# A nanobody against a Vairimorpha checkpoint protein

The target was a checkpoint protein from Vairimorpha, or possibly one domain of it.

Target sequence: MIVELKNKNIFMSILSIFKNKDKINLSINKDSMLLESIALQKYYINIPNTIFNTSESCNKFTINPKYLYDALILLDTNNFEVNIDQVKVYTSISYIKIPFTLSIHHQYEEILDIYTKFVVTNKVISIFSNMTGLVKYEIEDTKLFIRKIGKEAIEEIEIKKLSFIETGELSFCCSNEWTDIVHPILNFVDNVLFLFSANVLCLQFLFKNEEKIYFEIQVPRSLIE

Starting nanobody, numbered sequentially along the chain: QVQLVESGGGSAQPGGSLRLSCAVSGSSRMPLNFGWFRQAPGKQRELVARIRMSNDEPNYADSVKGRFTISRDNGWNTVYLQSNSLKPEDSAVYYCNVELYKFALGKAEDYWGQGTQVTVSS

In silico complex, binder last:
């Protein structure tokens, strides 16, 4: 199975989200490619066939994304081959083989029972990236506060003009790790939808110029309250 | 379950105005496209206007450009169609449409309202 990258730039930016993950799942057909990182925080990206081309389909496979990223840079190629047990990135004189790793069985579950949702701009997300570790999302008087949970000081960001879709009380602790991870793609995204359920913050990103790139992150509530 | 609720249809005189409204419920997904289609008797359903979520840019059919204005609420739950300078040829059933991506299906799906009749007398 040959995969040709039509837009290597955006594909490499997407892949770089995962470069510090041990493994990702890939599913590829002629219509789309799905990338999944299944850990405590769950990342899902669907990539349309405007970004790549293939004539075949493959079963889900698992690889180390850093090796794919590095191989595509090192060999300066737009093409890779998916075989029975490996991905092969190659030129006319050299190649890098990336073996499949053990797959984790996983089925996407849509987060329902949303009690609060709102839209945040990419500029505001960039401000969040300075708040590492555990944070608390709170709504007070129709204003969103993001507060760093720590012993020495309280750091907070107030967002005064929030586009609420559905409002409710909000007090939700979680890891802010995702803000650093998504930095490579923020220039392609204007708005991010935040959806809070009882136990999960769901984040939905829609790319500006690639309207069929669908990106979702599921961030579990922290048990520290 | 995804539900689209349309309102604001009815009768108008030529040169009149109507404001259509559509509210989406029963989904946690950000809409990809949100808009209006119409179907006159014996004709195919055609796009009237839509907004893309990716760039917040409205698109219009040539037949309504300059007369119809699509807008949305700040939360992207409701889309509006302000229909001005109505003509008899604008008479149709108007359908709200939203396109939602479903990861479980690996594809985007269209969802439709029940339709609301717009009738412009001759």
């Amino acid at each position: 199975m040959i995969v040709e990258l039509k837009n290597k730039n955006i594909f490499m930016s997407i892949l770089s989200i995962f470069k510090n993950k041990d493994k990702i799942n890939l599913s590829i057909n002629k219509d789309s490619m799905l990338l999944e990182s299944i850990a405590l925080q769950k990342y899902y990206i669907n990539i349309p066939n405007t970004i790549f081309n293939t004539s075949e389909s493959c079963n889900k496979f698992t690889i180390n994304p850093k090796y794919l990223y590095d191989a595509l840079i090192l060999l300066d190629t737009n093409n890779f081959e998916v075989n029975i047990d490996q991905v092969k990135v190659y030129t006319s004189i050299s190649y890098i083989k990336i073996p499949f790793t053990l797959s984790i069985h996983h089925q996407y579950e849509e987060i329902l029972d949303i009690y609060t949702k709102f839209v945040v701009t990419n500029k505001v997300i960039s401000i969040f990236s300075n708040m590492t570790g555990l944070v608390k999302y709170e709504i007070e008087d129709t204003k969103l506060f993001i507060r760093k949970i720590g012993k020495e000081a309280i750091e907070e960001i107030e967002i005064k003009k929030l586009s609420f879709i559905e409002t409710g009380e909000l007090s939700f602790c979680c890891s802010n790790e995702w803000t650093d991870i998504v930095h490579p793609i923020l220039n392609f995204v204007d708005n991010v939808l935040f959806l809070f359920s009882a136990n999960v913050l769901c984040l939905q990103f829609l790319f500006k110029n690639e309207e069929k790139i669908y990106f979702e992150i599921q961030v579990p509530r922290s048990l520290i309250e | 379950q995804v539900q689209l609720v349309e309102s604001g249809g009815g009768s108008a005189q030529p040169g009149g105005s109507l404001r259509l409204s559509c509210a989406v419920s029963g989904s946690s997904r950000m809409p990809l496209n949100f808009g209006w289609f119409r179907q006159a008797p014996g004709k195919q359903r055609e796009l009237v206007a839509r907004i893309r979520m990716s760039n917040d840019e409205p698109n219009y059919a040539d037949s309504v450009k300059g007369r119809f204005t699509i807008s949305r609420d700040n939360g992207w739950n409701t889309v509006y169609l302000q229909s001005n300078s109505l003509k008899p040829e604008d008479s149709a059933v108007y359908y709200c449409n939203v396109e939602l991506y479903k990861f479980a299906l690996g594809k985007a799906e269209d969802y439709w309202g029940q339709g609301t009749q717009v009738t412009v007398s001759s």

All structures and binding changes described here were computed, and none was checked by experiment.

## The binder's loops and the target's charged residues

The first variant, Lys102Asn with Lys107Arg in CDR3, was predicted to bind better and became the working design. Lys102 had formed a salt bridge with target Glu110, whereas Asn102 made no lasting contact, and Arg107 only grazed target Asp31 and Ser32. Glu110 now took hydrogen bonds from binder residues 27 to 29. This exchange of partners may have helped, although neither mutation was tested alone.

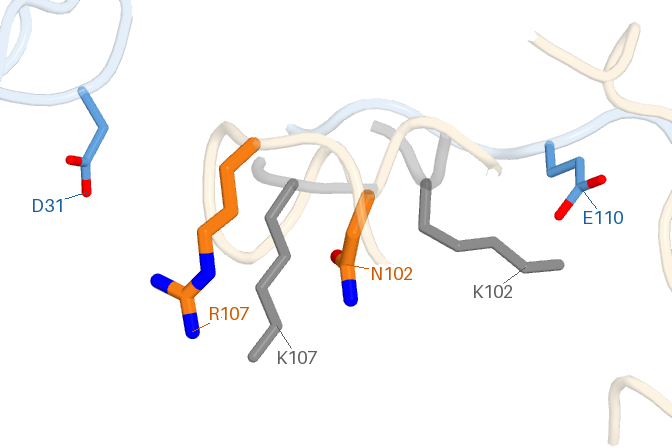
Lys102Asn and Lys107Arg are shown with target Asp31 and Glu110, with old side chains gray, new ones orange and target residues blue. In every panel, a dashed line is a polar contact in that particular model; the text goes by what most predictions agree on, which may be fewer bonds.

Asn33Tyr with Glu99Gln gave a poorer predicted binder. Tyr33 reached target Glu211 and hydrogen-bonded to it, but neutral Gln99 lost the salt bridge that Glu99 had made with target Lys212. The new contact perhaps failed to replace that charge pair.

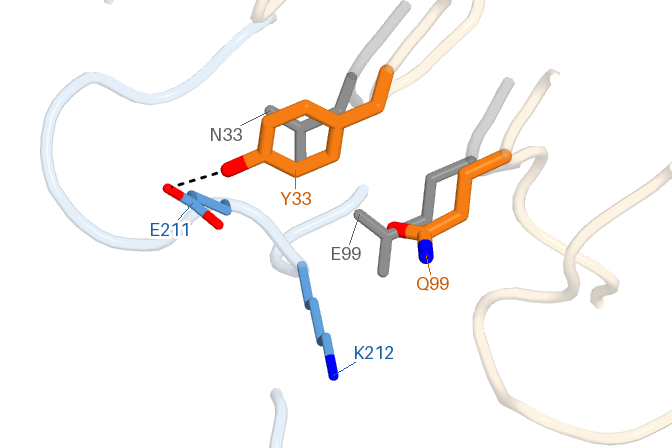
Asn33Tyr and Glu99Gln are shown with target Glu211 and Lys212.

Met30Leu with Glu99Ser was expected to reduce affinity. Leu30 kept the backbone hydrogen bond to target Gln204 but lost methionine's contact with Leu193, and Ser99 gave up the bridge to Lys212. Either loss could have been responsible.

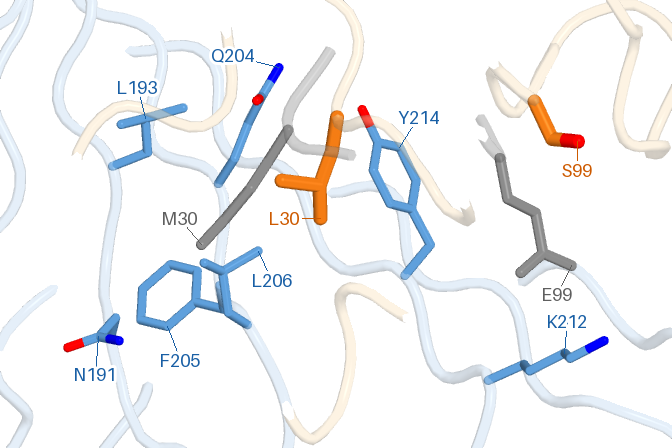
Met30Leu and Glu99Ser are shown with target Leu193, Gln204, Leu206 and Lys212.

## CDR1, CDR2 and CDR3 along the target's strands

Leu32Val, in CDR1, was predicted to be advantageous and was carried forward. Leucine had rested against target Leu206 and Lys212; valine met Tyr214 instead, and the binder shifted. Binder Pro31 gained contact with Leu193, and framework Asn77 with Ile165, although some CDR1 hydrogen bonds to Glu110 disappeared. The shorter side chain may have let the surfaces fit more closely.

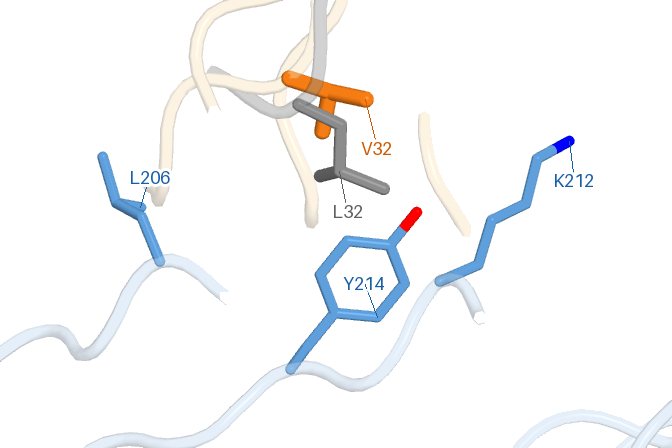
Leu32Val is shown with target Leu206, Lys212 and Tyr214.

Ser54Gly with Phe103Leu was expected to enhance affinity, and this variant became the working design. Position 54, in CDR2, touched the target only lightly before and after. Leu103 retained phenylalanine's contacts with target Tyr44, Tyr108, Tyr214 and Glu216, adding Asn46 but giving up Leu34, Ile45 and Phe215. Binder Ser28 regained its hydrogen bond to Glu110, and Val32 moved onto Leu206. A smaller hydrophobic group may have suited the tyrosine-lined site, but the glycine could also have contributed.

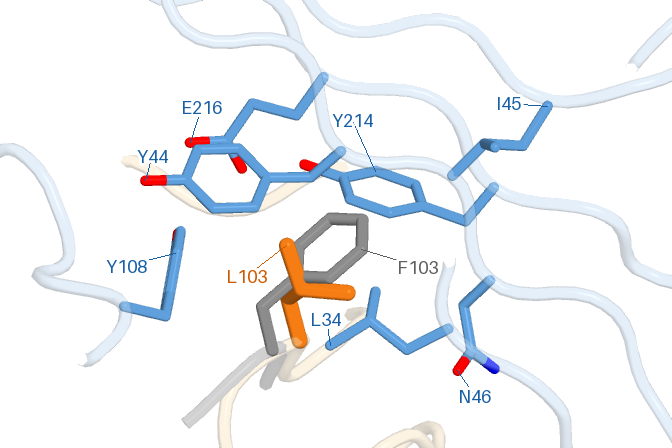
Phe103Leu is shown with target Tyr44, Asn46, Tyr108, Tyr214 and Glu216.

Val32Lys was predicted to bind far worse. The side chain left hydrophobic target Leu206 and lay against Lys212, plausibly an unfavorable meeting of positive charges. Binder Asn55 also lost its hold on Lys208, and Trp76 its contact with Val119.

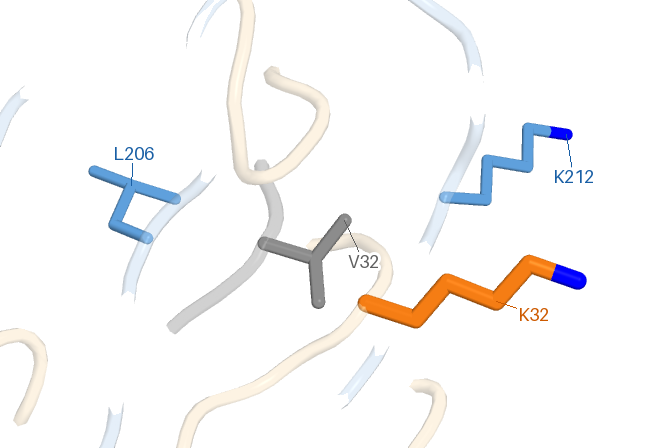
Val32Lys is shown with target Leu206 and Lys212.

Gly54Ser with Leu103Tyr produced a much poorer predicted binder. The restored serine made only glancing contacts, while Tyr103 touched target Leu34 and Ile45 and hydrogen-bonded to Glu36. The binder shifted, however, separating its Val32 from Leu206 and its Asn55 from Lys208. The larger ring may have gained local contacts at the expense of the overall fit, though its effect was not isolated.

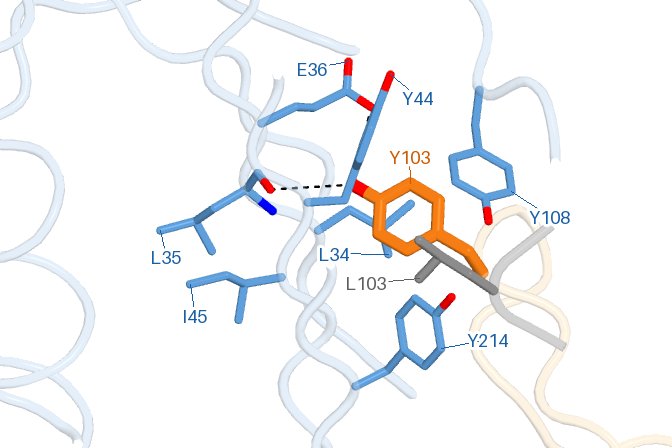
Leu103Tyr is shown with target Leu34, Glu36, Tyr44, Tyr108 and Tyr214.

Pro31Phe, in CDR1, was predicted to be highly damaging. Proline had only brushed target Leu193 and Leu206, and phenylalanine found no consistent partner. The binder moved, its Arg29 gaining a salt bridge with Glu216 while its Met30 lost Phe205 and Tyr214. Proline restricts the backbone, so its role was probably to shape the loop.

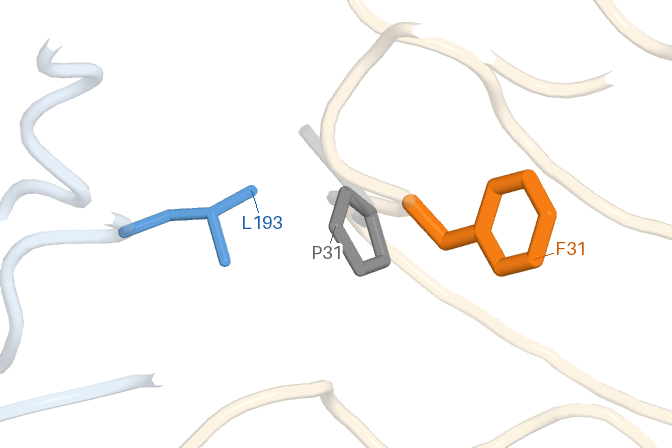
Pro31Phe is shown with target Leu193.

Tyr101Phe, in CDR3, was predicted to be tolerated, with essentially no change, and the working design kept tyrosine. Removing the hydroxyl eliminated a hydrogen bond to target Asn46, but the ring still met Tyr214 and now lay against Asn46 too. The ring apparently mattered more than the hydroxyl.

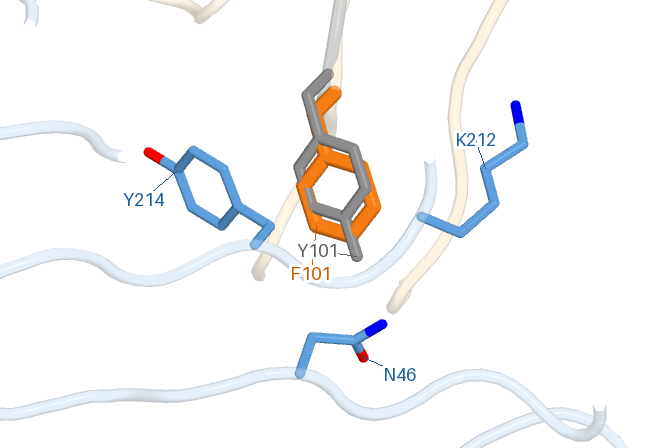
Tyr101Phe is shown with target Asn46, Lys212 and Tyr214.

## CDR1 from Ser27 to Met30

Met30Val was expected to reduce affinity sharply. Valine preserved the backbone hydrogen bond to target Gln204 and the contacts with Leu193 and Leu206, but did not reach Phe205 or Tyr214. Like leucine earlier, this branched residue seemed unable to cover the surface that long, flexible methionine did.

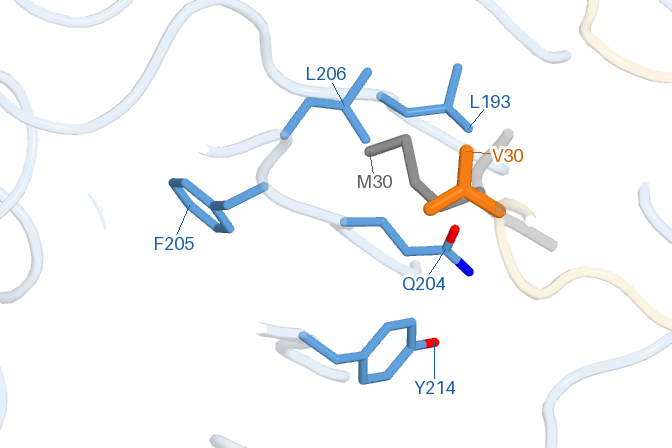
Met30Val is shown with target Leu193, Gln204, Phe205, Leu206 and Tyr214.

Ser27Thr with Ser28Val was predicted to bind much worse. Position 27 remained at the fringe, near target Lys117. Ser28 had hydrogen-bonded to Glu110 and the backbone of Ile111, touched Ile114, and bonded to Gln204 through its own backbone. Valine, which has no hydroxyl, kept none of these, making it the likelier cause.

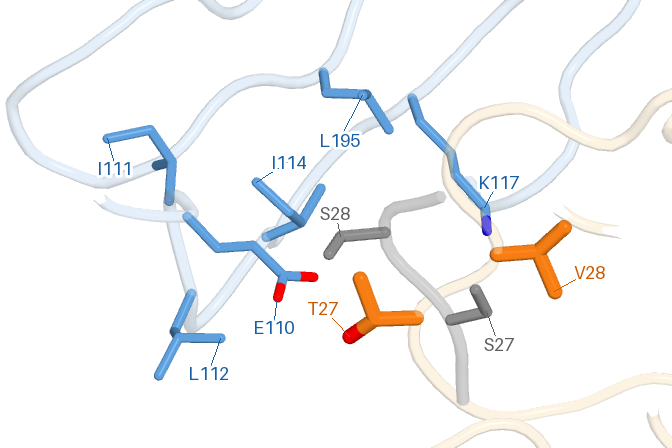
Ser27Thr and Ser28Val are shown with target Glu110, Ile111, Ile114 and Lys117.

Ser28Ile with Gly106Ala was also a far poorer predicted binder. No reliable arrangement of the complex emerged, so the new contacts could not be read. Isoleucine could not have supplied serine's side-chain hydrogen bonds, but a cost from replacing Gly106, which had lain near target Asn46, remained possible.

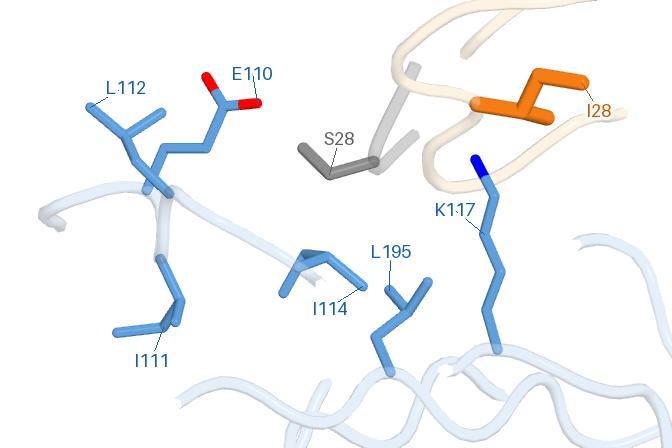
Ser28Ile is shown with target Glu110, Ile111 and Ile114.

Ser27Glu was predicted to be severely damaging. Although its backbone hydrogen-bonded to target Lys117, which serine had merely skimmed, its carboxylate came close to Glu110. Repulsion may have disturbed the loop, since binder Ser28 and Met30 both lost contacts with Gln204.

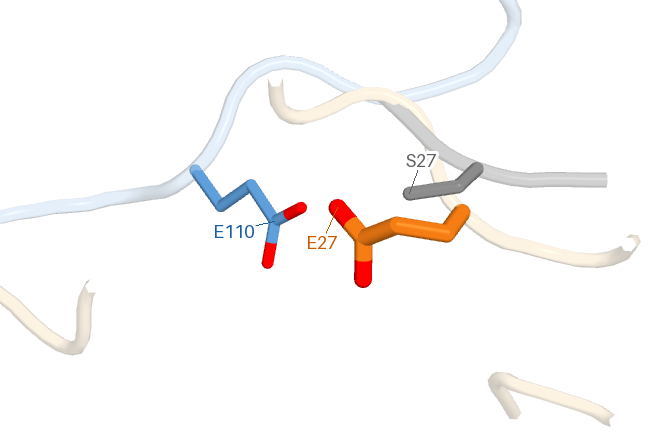
Ser27Glu is shown with target Glu110.

## CDR3 and the margins of the interface

Tyr101Asn with Leu103His was expected to reduce affinity greatly. The model could not place this binder with confidence. Both original residues had lain against target Tyr214, so more polar replacements plausibly weakened a shared hydrophobic patch.

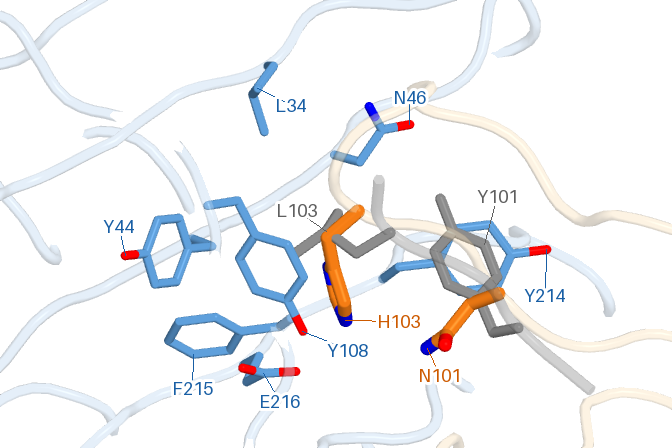
Tyr101Asn and Leu103His are shown with target Tyr44, Asn46, Tyr108 and Tyr214.

Gly106Leu was predicted to bind far worse. Where glycine had hardly met the target, leucine touched the target's Ser27 and Leu34 and made a backbone hydrogen bond to its Ser32. Meanwhile, binder Leu103 lost Glu216 and Val32 lost Leu206. The added bulk, or the loss of glycine's flexibility, may have unsettled CDR3.

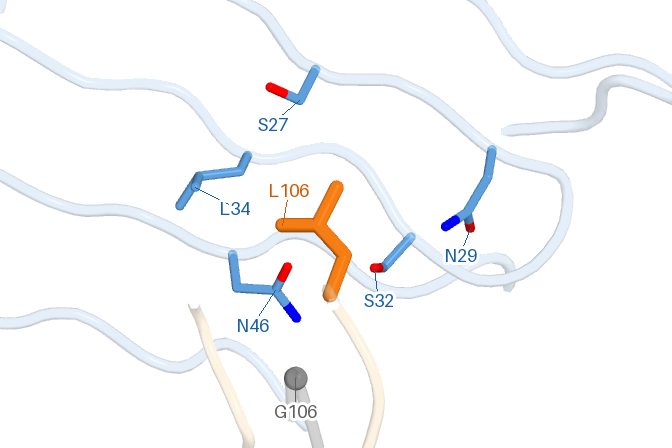
Gly106Leu is shown with target Ser27, Ser32, Leu34 and Asn46.

Ser27Arg with Leu103Tyr gave a much poorer predicted binder. Its position on the target was too uncertain for contacts to explain the result. Tyr103 had appeared in another unfavorable pair, but arginine at position 27, near target Lys117, was also suspect.

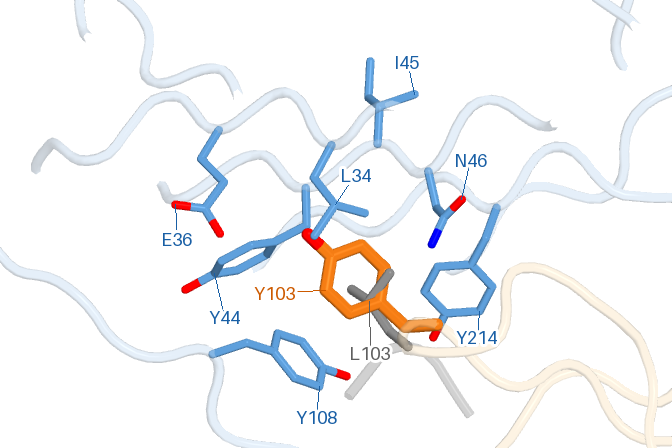
Leu103Tyr is shown with target Glu36, Tyr44, Tyr108 and Tyr214.

Arg52Lys, in CDR2, was predicted to bind about equally well and was not adopted. Arginine had only grazed target Glu210, and lysine made no persistent contact, so there was probably little to lose.

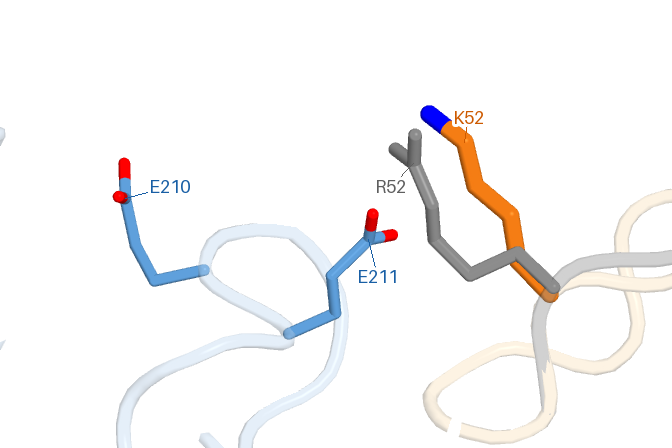
Arg52Lys is shown with target Glu210 and Glu211.

## The interface as a whole

The best design carried Leu32Val, Ser54Gly, Lys102Asn, Phe103Leu and Lys107Arg. It was predicted to bind far better than the starting nanobody, and its interface was modelled with confidence.

Final sequence: QVQLVESGGGSAQPGGSLRLSCAVSGSSRMPVNFGWFRQAPGKQRELVARIRMGNDEPNYADSVKGRFTISRDNGWNTVYLQSNSLKPEDSAVYYCNVELYNLALGRAEDYWGQGTQVTVSS

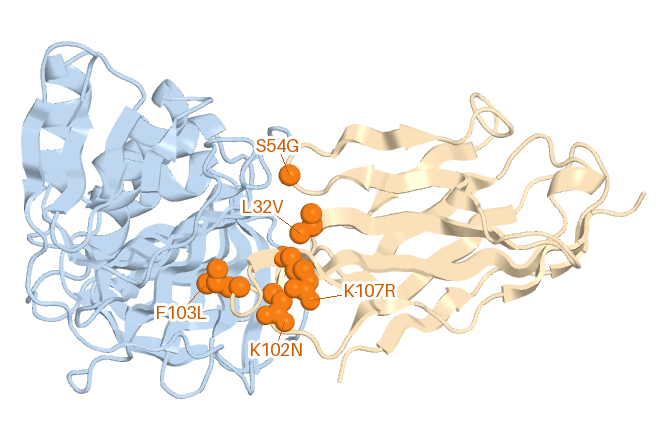
The final complex is shown with the target pale blue, the binder pale orange and the side chains that differ from the start as orange spheres.

The predictions favored a CDR1 that matched both polar and hydrophobic parts of the target. This meant small, polar Ser28 for the site formed by target Glu110 and Ile111, beside Arg29 in a salt bridge with Glu110. It also meant long, flexible Met30 across target Leu193, Gln204, Phe205, Leu206 and Tyr214, proline at 31, and compact, nonpolar Val32 against Leu206.

In CDR3, they favored an aromatic ring at 101, leucine at 103 among the target's tyrosines, and glycine at 106. Leu103, like the retention of acidic Glu99, was supported only by paired mutations. Binder Asn55 at target Lys208, and framework Trp76 and Asn77 at Val119 and Ile165, extended the interface but were never varied.

The predictions argued against acid at binder position 27, lysine at 32, branched hydrophobic residues at 28 and 30, and added bulk at 31, 106 and probably 103. Above all, they disfavored new contacts that came at the cost of the established fit of CDR1 and CDR3 against the target's strands.